# A nanobody against Aeropyrum thioredoxin

The target is thioredoxin from Aeropyrum: MSLSYVKEGLAVLEDGRLIYITPEEFRQLLQGDAILAVYSKTCPHCHRDWPQLIQASKEVDVPIVMFIWGSLIGERELSAARLEMNKAGVEGTPTLVFYKEGRIVDKLVGATPWSLKVEKAREIYGGEGHHHHHH

The starting nanobody, numbered sequentially along its chain: QVQLQESGGGLVQAGGSLRLSCAASGNVSSIKGVGWYRQAPGKEREFVAGIIAGVTLYADSVKGRFTISRDNAKNTVYLQMNSLKPEDTAVYYCAAQTADSVEYYWGQGTQVTVSS

Modelled complex:
Amino acid sequence: MSLSYVKEGLAVLEDGRLIYITPEEFRQLLQGDAILAVYSKTCPHCHRDWPQLIQASKEVDVPIVMFIWGSLIGERELSAARLEMNKAGVEGTPTLVFYKEGRIVDKLVGATPWSLKVEKAREIYGGEGHHHHHH
Amino acid sequence: QVQLQESGGGLVQAGGSLRLSCAASGNVSSIKGVGWYRQAPGKEREFVAGIIAGVTLYADSVKGRFTISRDNAKNTVYLQMNSLKPEDTAVYYCAAQTADSVEYYWGQGTQVTVSS
């Protein structure tokens, strides 16, 4: 489904489908391993990037937590999303913000191929053979 | 359309346990997220626990005491509530979310009362 027909709000993107969530669920998901995806319905780059994000959602192993901004966005949703955008220094759309154990560890700004989105996610969230655990 | 039916509520002493169930019927294959909310008298409905995109979520006030689980074969979601406190007294609501919609489906609620 193109971004033009997507409803604005907070959602999880799973396997190309949106599951709309509350501000509390949004906050809770970002306390773990997750990708915050900040998109706007009025942003041409977001519309162009949308198919790339959908394809990436089929390949990544962490939740993609969406803020889809539009003119009808509710104040509670906007307030929750703005808090996280301010923490990450998000100033434009589309932007992906990578959370690991609730900490912001990287960003991807602008329209990017789905393969780069997946590559970044695998780098951060790991795969077999990575040594980034020292307890 | 999705219909939800809660059960398992009741009166329990502080420190006790209850298990709530939520049976889903109708277009159950469309359900992508499930959860529990509660509403105490004079308060707003608040999130308790949920399963969304394979991730279990808990409100801070229930972490370590409550466990949400799902039996897909029975289309049933459970909330195991341990170490109950009087503050947990509320009507508990099951909620379901479908893909590509902002609408929530709600059960009618089940009362949980924790006496001291």

Every structure here is computed, and the effect of each sequence change is inferred from those predictions rather than measured.

## The CDR3 and CDR2 loops

We begin with D100G, in the nanobody's CDR3, which is expected to reduce affinity sharply. In the starting design, our reference for now, D100 forms a salt bridge with target R17 and hydrogen bonds to the backbone of target L18, one of them from its own backbone. Glycine gives up the charge and makes the chain more flexible. The variant has no reliable predicted placement, which suggests that this design depends on the aspartate.

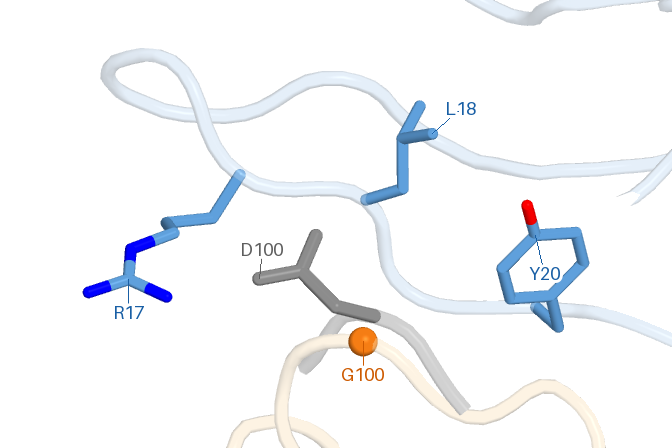
D100G near target R17, L18 and Y20, with the old side chain in gray, the new one in orange and target residues in blue. Each close-up shows one of several predicted models, with close polar atoms joined by dashes; the text goes by what most predictions agree on, which may be fewer bonds.

Over in CDR2, A53N brings a large drop in expected affinity. The small alanine rests against target E14, with target V12 nearby. Asparagine is larger and polar, and it may be hard to accommodate without suitable hydrogen-bond partners. That is an inference, since no convincing complex emerges.

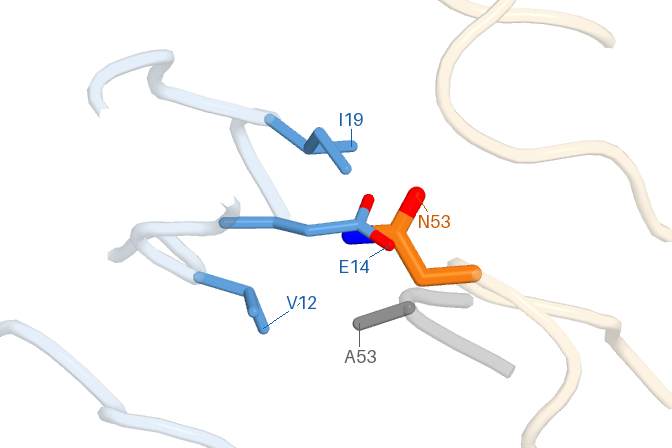
A53N beside target V12, E14 and I19.

Y58T and A99Q together are expected to reduce affinity greatly. Y58, in CDR2, hydrogen bonds to target Q28 through its backbone, which threonine could in principle do too. A99, in CDR3, only grazes target R17 and L18, where glutamine would need more room. With the variant's position uncertain, we cannot say which substitution is responsible.

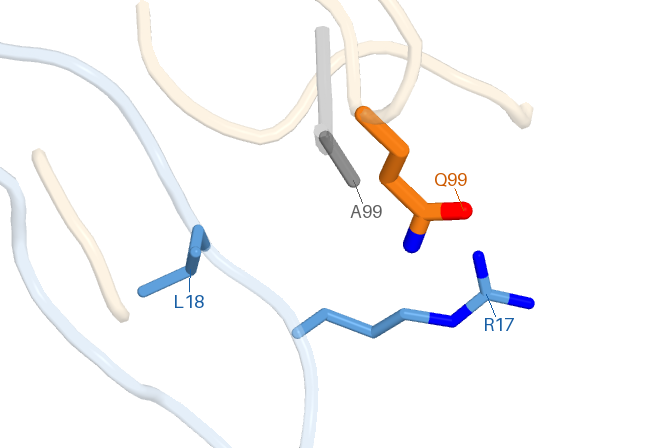
A99Q with target R17 and L18.

## CDR3 along the target's strand

Next comes V102T, and it is expected to enhance affinity. Valine lies against target K7 and Y20, and threonine keeps both contacts, while the nanobody's D100 gains packing against target R17. Threonine has nearly the shape of valine, with a hydroxyl in place of one methyl, which plausibly suits neighbors that have both carbon surface and polar tips. This variant becomes the reference.

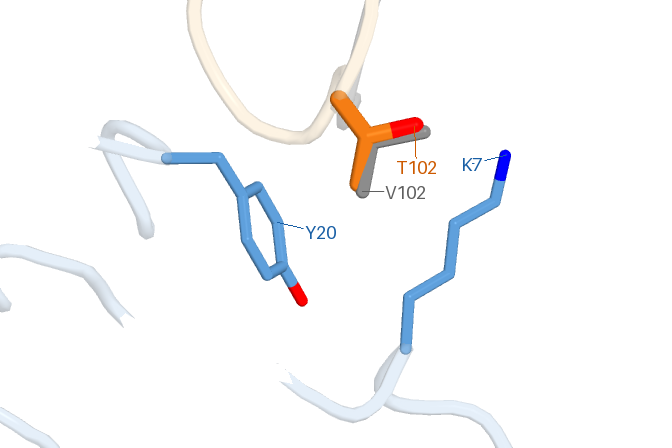
V102T next to target K7 and Y20.

Now take three adjacent substitutions, D100G, S101K and T102D. Expected affinity falls steeply. The salt bridge from D100 to target R17 is removed, a long lysine replaces a serine that merely brushes target Y20, and a charge replaces the threonine lying on target K7 and Y20. We might imagine the new aspartate pairing with that target lysine, but there is no dependable model to support it.

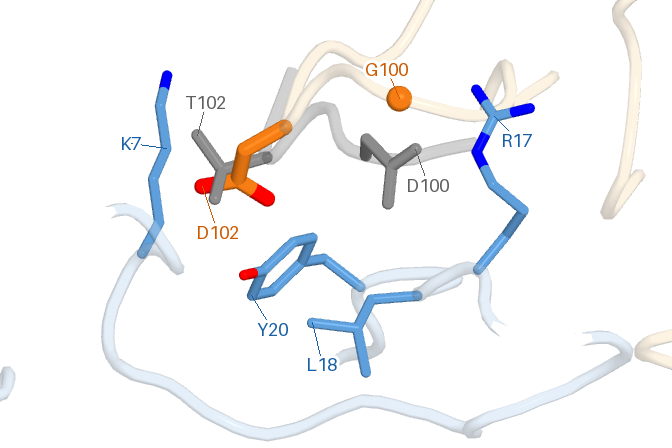
D100G and T102D among target K7, R17, L18 and Y20.

Combining A53D with Y104L is expected to reduce affinity by a wide margin. In the reference, Y104 of CDR3 rests on target T22 and hydrogen bonds to both its backbone and target E25. Leucine has no polar group to offer there. Meanwhile, aspartate at 53 would bring a negative charge close to target E14. Either could be costly, and the prediction settles on no clear arrangement.

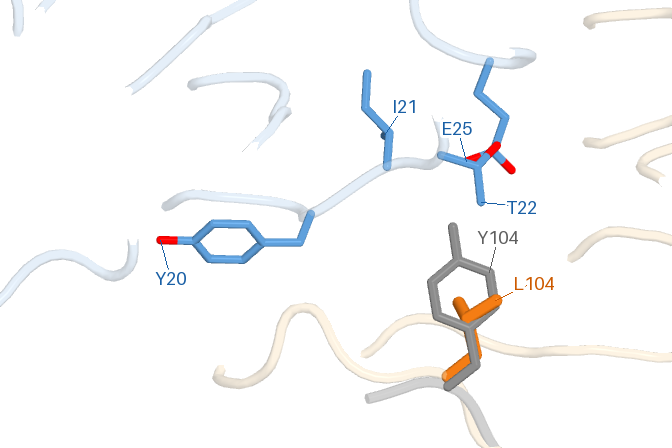
Y104L with target Y20, I21, T22 and E25.

We return to D100G alone, this time with T102 in place, and again a large reduction in affinity is expected. Here the aspartate packs against target R17 as well as pairing with its charge and bonding to target L18. The glycine variant cannot be placed with confidence, so the threonine two residues away does not appear to compensate.

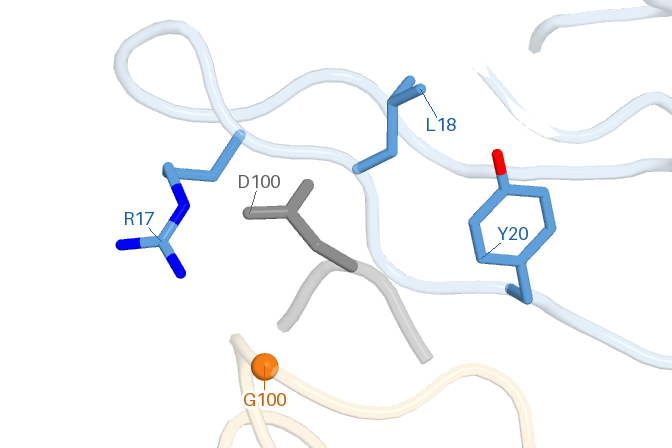
D100G with target R17, L18 and Y20.

## CDR2 and the target's helix

V55L adds a single carbon to a CDR2 side chain, and it is expected to reduce affinity drastically. V55 sits against L29 in the target's helix. Leucine is also hydrophobic, but it reaches farther and branches at a different atom. No trustworthy complex is predicted, so we can only infer that shape matters at this spot as well as hydrophobicity.

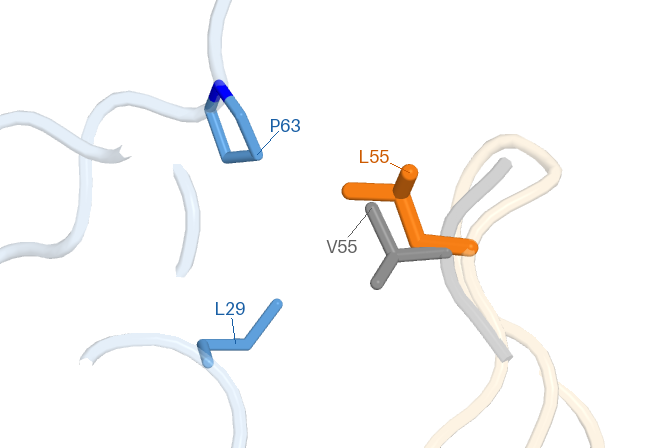
V55L beside target L29 and P63.

With I52M, S101Y and Y104F, expected affinity is far below the reference. I52 fits against target I21 and E25, and methionine trades its compact branch for a flexible chain. Tyrosine adds bulk at 101, near target Y20. Phenylalanine keeps the ring at 104 but lacks the hydroxyl that can bond to target E25. The variant's orientation is unresolved, and these effects cannot be separated.

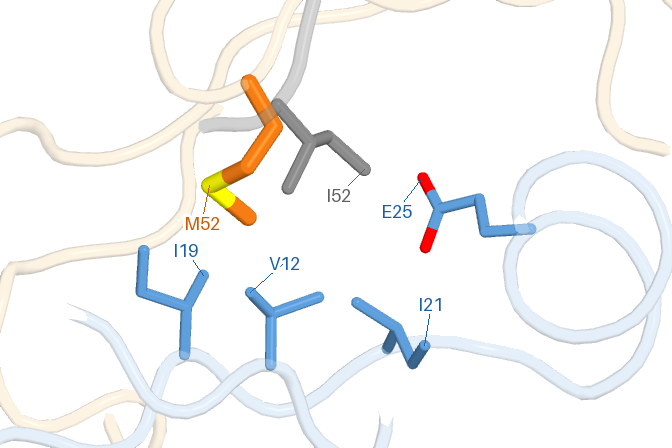
I52M among target V12, I19, I21 and E25.

The pair L57F and S101A is expected to reduce affinity heavily. L57 nestles against target E25, Q28 and L29, where a rigid aromatic ring might not fit. S101 makes only glancing contact with target Y20, though its hydroxyl could matter to the loop itself. Both ideas remain tentative without a credible model of the complex.

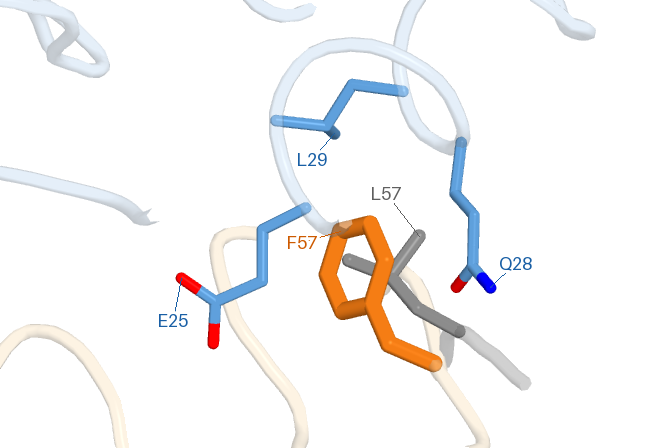
L57F with target E25, Q28 and L29.

L57F appears again, now with D100Y and Y104N, and the expected loss of affinity is large. This variant alters three established contacts: the leucine on the target's helix, the aspartate paired with target R17, and the tyrosine reaching target T22 and E25. Asparagine is polar but much shorter than tyrosine. The placement is again uncertain, and we still have no separate test of F57.

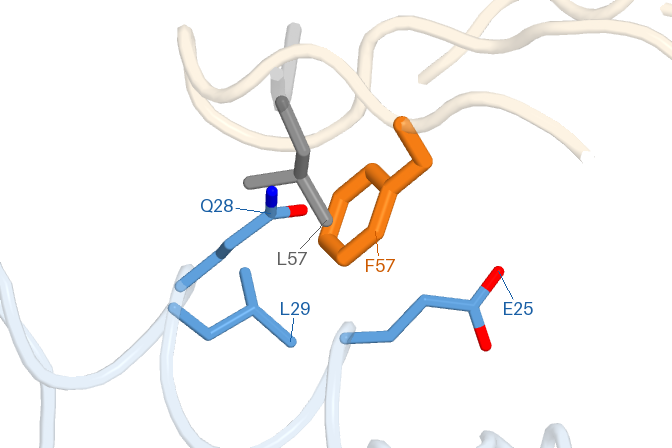
L57F shown with target residues E25, Q28 and L29.

## CDR3 near target residues 18 to 25

What about Q97A? It is expected to enhance affinity greatly. Q97 packs against target I19 and hydrogen bonds to the backbone of target Y20, whereas alanine makes only light contact with either. The contacts alone do not explain the gain. Perhaps glutamine crowds this region, or its bond does not repay the cost of burying a polar group. We carry A97 forward in the new reference, and note that a modelled hydrogen bond is not always worth keeping.

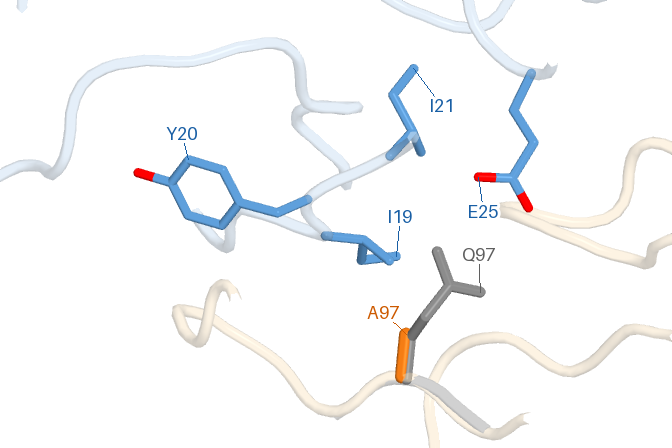
Q97A with target I19, Y20, I21 and E25.

Y58N, A59G and S101N, made together, are expected to reduce affinity severely. All three positions are peripheral in the reference: Y58 and A59 skim target Q28, and S101 skims target Y20. Those slight contacts say little about why the prediction loses a well-defined complex. Removing an aromatic ring and adding a glycine next door may unsettle the nanobody's own structure.

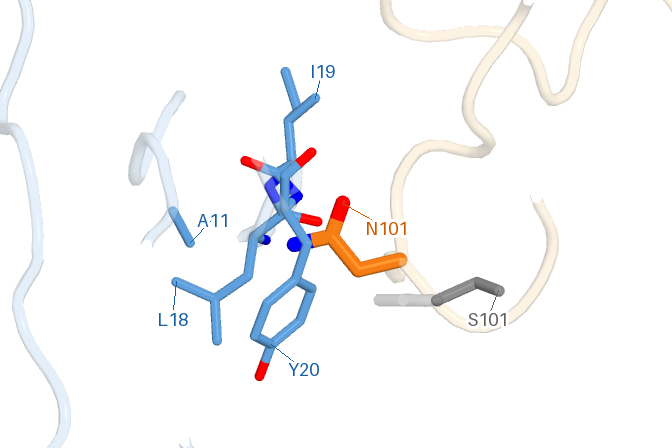
S101N near target A11, L18, I19 and Y20.

On its own, T98L is expected to reduce affinity. Threonine and leucine both make only marginal contact with target L18, and the differences turn up elsewhere. The nanobody's I52 gains contact with target I19, while its Y104 stops packing against target T22. Position 98 may therefore act indirectly, through how the loop sits, with an effect that depends on the surrounding residues.

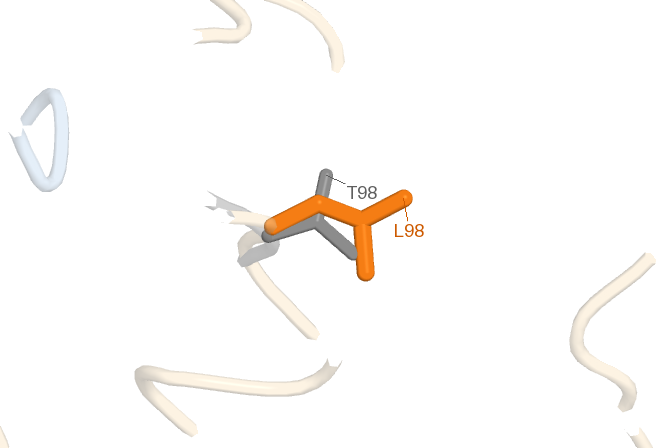
Close-up of the T98L substitution.

Now we combine T98L with V34M and Y104R. This variant is expected to enhance affinity. At this stage Y104 packs on target T22 and hydrogen bonds to target E25 and the backbone of target Y20. Arginine gives up that packing, keeps the backbone bond and forms a salt bridge with target E25, a natural match for an acidic patch. Position 34, in CDR1, has no persistent target contact before or after, and L98 just brushes target L18 and I19.

Elsewhere, the nanobody's Y37 gains a hydrogen bond to target T22 and its A53 packs against target E14, while its K63 loses a bond to target Q31. The salt bridge is an appealing explanation, but no variant isolates it. All three substitutions enter the reference.

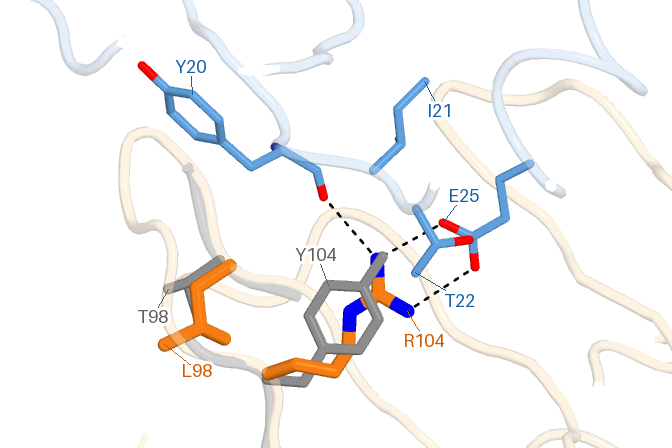
Y104R and T98L with target Y20, I21, T22 and E25.

## Both loops across the strand and helix

A53V is paired with D100G, and the two are expected to enhance affinity. Valine extends the contact at 53 from target E14 to the hydrophobic target V12, offering carbon surface where asparagine and aspartate offered polar groups. G100 loses the salt bridge to target R17 but retains the backbone-to-backbone bond with target L18. Two other salt bridges appear, from nanobody K32 to target E14 and from nanobody E44 to target R76.

Recall that D100G alone was twice predicted to be very damaging. Either valine or the substitutions adopted since then may make the aspartate dispensable; we cannot tell which. This pair joins the reference.

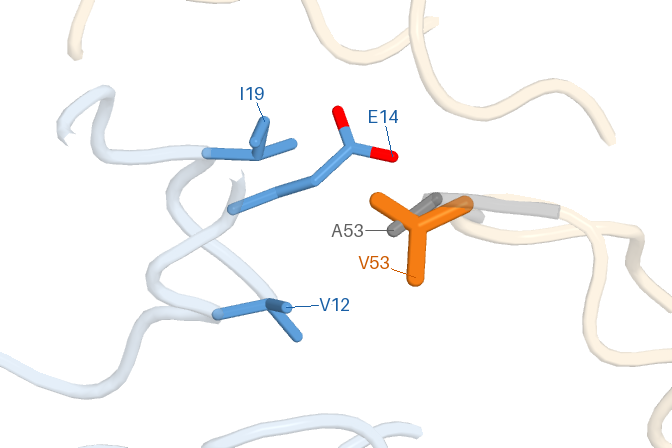
A53V beside target V12, E14 and I19.

For L98T with R104F, expected affinity plunges. Threonine restores the original residue at a position with little direct contact, while phenylalanine removes the salt bridge to target E25. A nonpolar ring is a poor partner for a carboxylate, making 104 the likelier cause. Still, two residues change and no firm binding geometry is predicted.

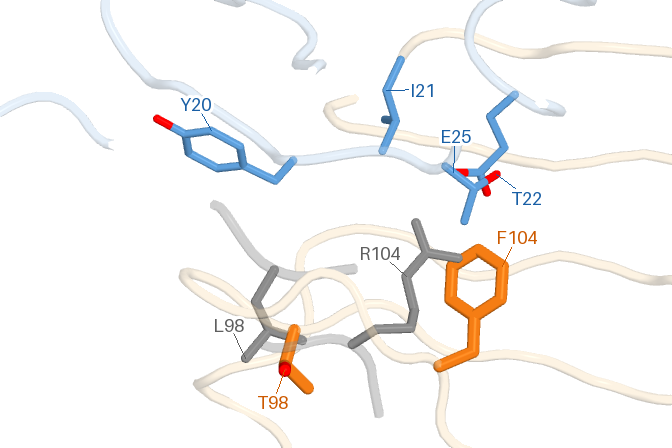
R104F and L98T with target Y20, I21, T22 and E25.

L57A together with G100S is expected to reduce affinity substantially. Leucine packs against target Q28 and L29, whereas alanine scarcely reaches the glutamine. S100 loses the backbone bond to target L18, perhaps because the loop now favors a shape that glycine adopts more easily. Nanobody I52 also loses its packing on target I21, and A99 its packing on target R17, while nanobody K32 comes close to the like charge of target R17. The disruption is widespread, and either substitution could contribute.

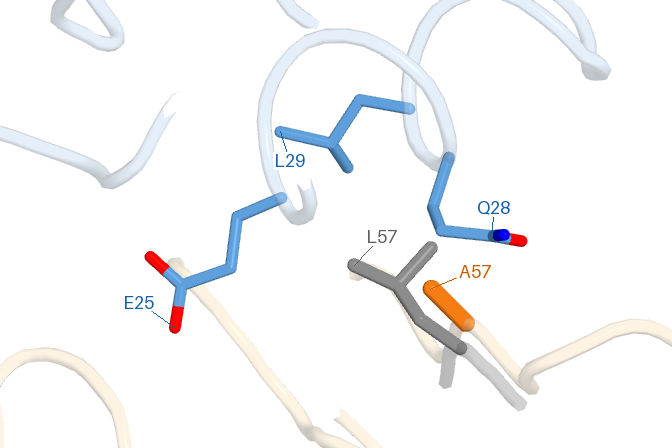
L57A with target E25, Q28 and L29.

## What this target wants from a binder

The best design overall carries V34M, A53V, Q97A, T98L, D100G, V102T and Y104R. Its interface is predicted with confidence, and its expected affinity is far above that of the starting nanobody.

Its sequence is: QVQLQESGGGLVQAGGSLRLSCAASGNVSSIKGMGWYRQAPGKEREFVAGIIVGVTLYADSVKGRFTISRDNAKNTVYLQMNSLKPEDTAVYYCAAALAGSTERYWGQGTQVTVSS

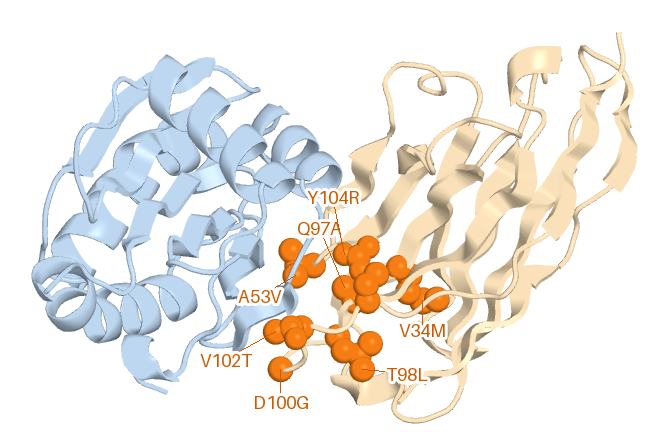
The whole final complex, with the target in pale blue, the nanobody in pale orange and side chains that differ from the start as orange spheres.

In CDR2, the predictions favor branched hydrophobic side chains of the right size: I52 against target I21 and E25, V53 against target V12 and E14, V55 against target L29 and P63, and L57 against target Q28 and L29.

In CDR3, they favor a small residue at 97 and threonine at 102, against target K7 and Y20. These are the two gains traced to single substitutions. The backbones of A99 and G100 bond to target R17 and L18, although glycine is favored only in the later setting, alongside V53.

The modelled interface also pairs nanobody R104 with target E25, nanobody K32 with target E14, and nanobody E44 with target R76. The framework contributes further, with Y37 hydrogen bonding to target T22 and E25, and F47 lying against target E24, E25 and Q28.

The predictions argue against asparagine at 53 and leucine at 55. More tentatively, because these changes came in combinations, they discourage an acid at 53, a ring or an alanine at 57, a nonpolar residue facing target E25 from 104, and replacing S101. They favor judging positions 98 and 100 in context, since the same substitution can lower expected affinity alone and still belong to a better combination.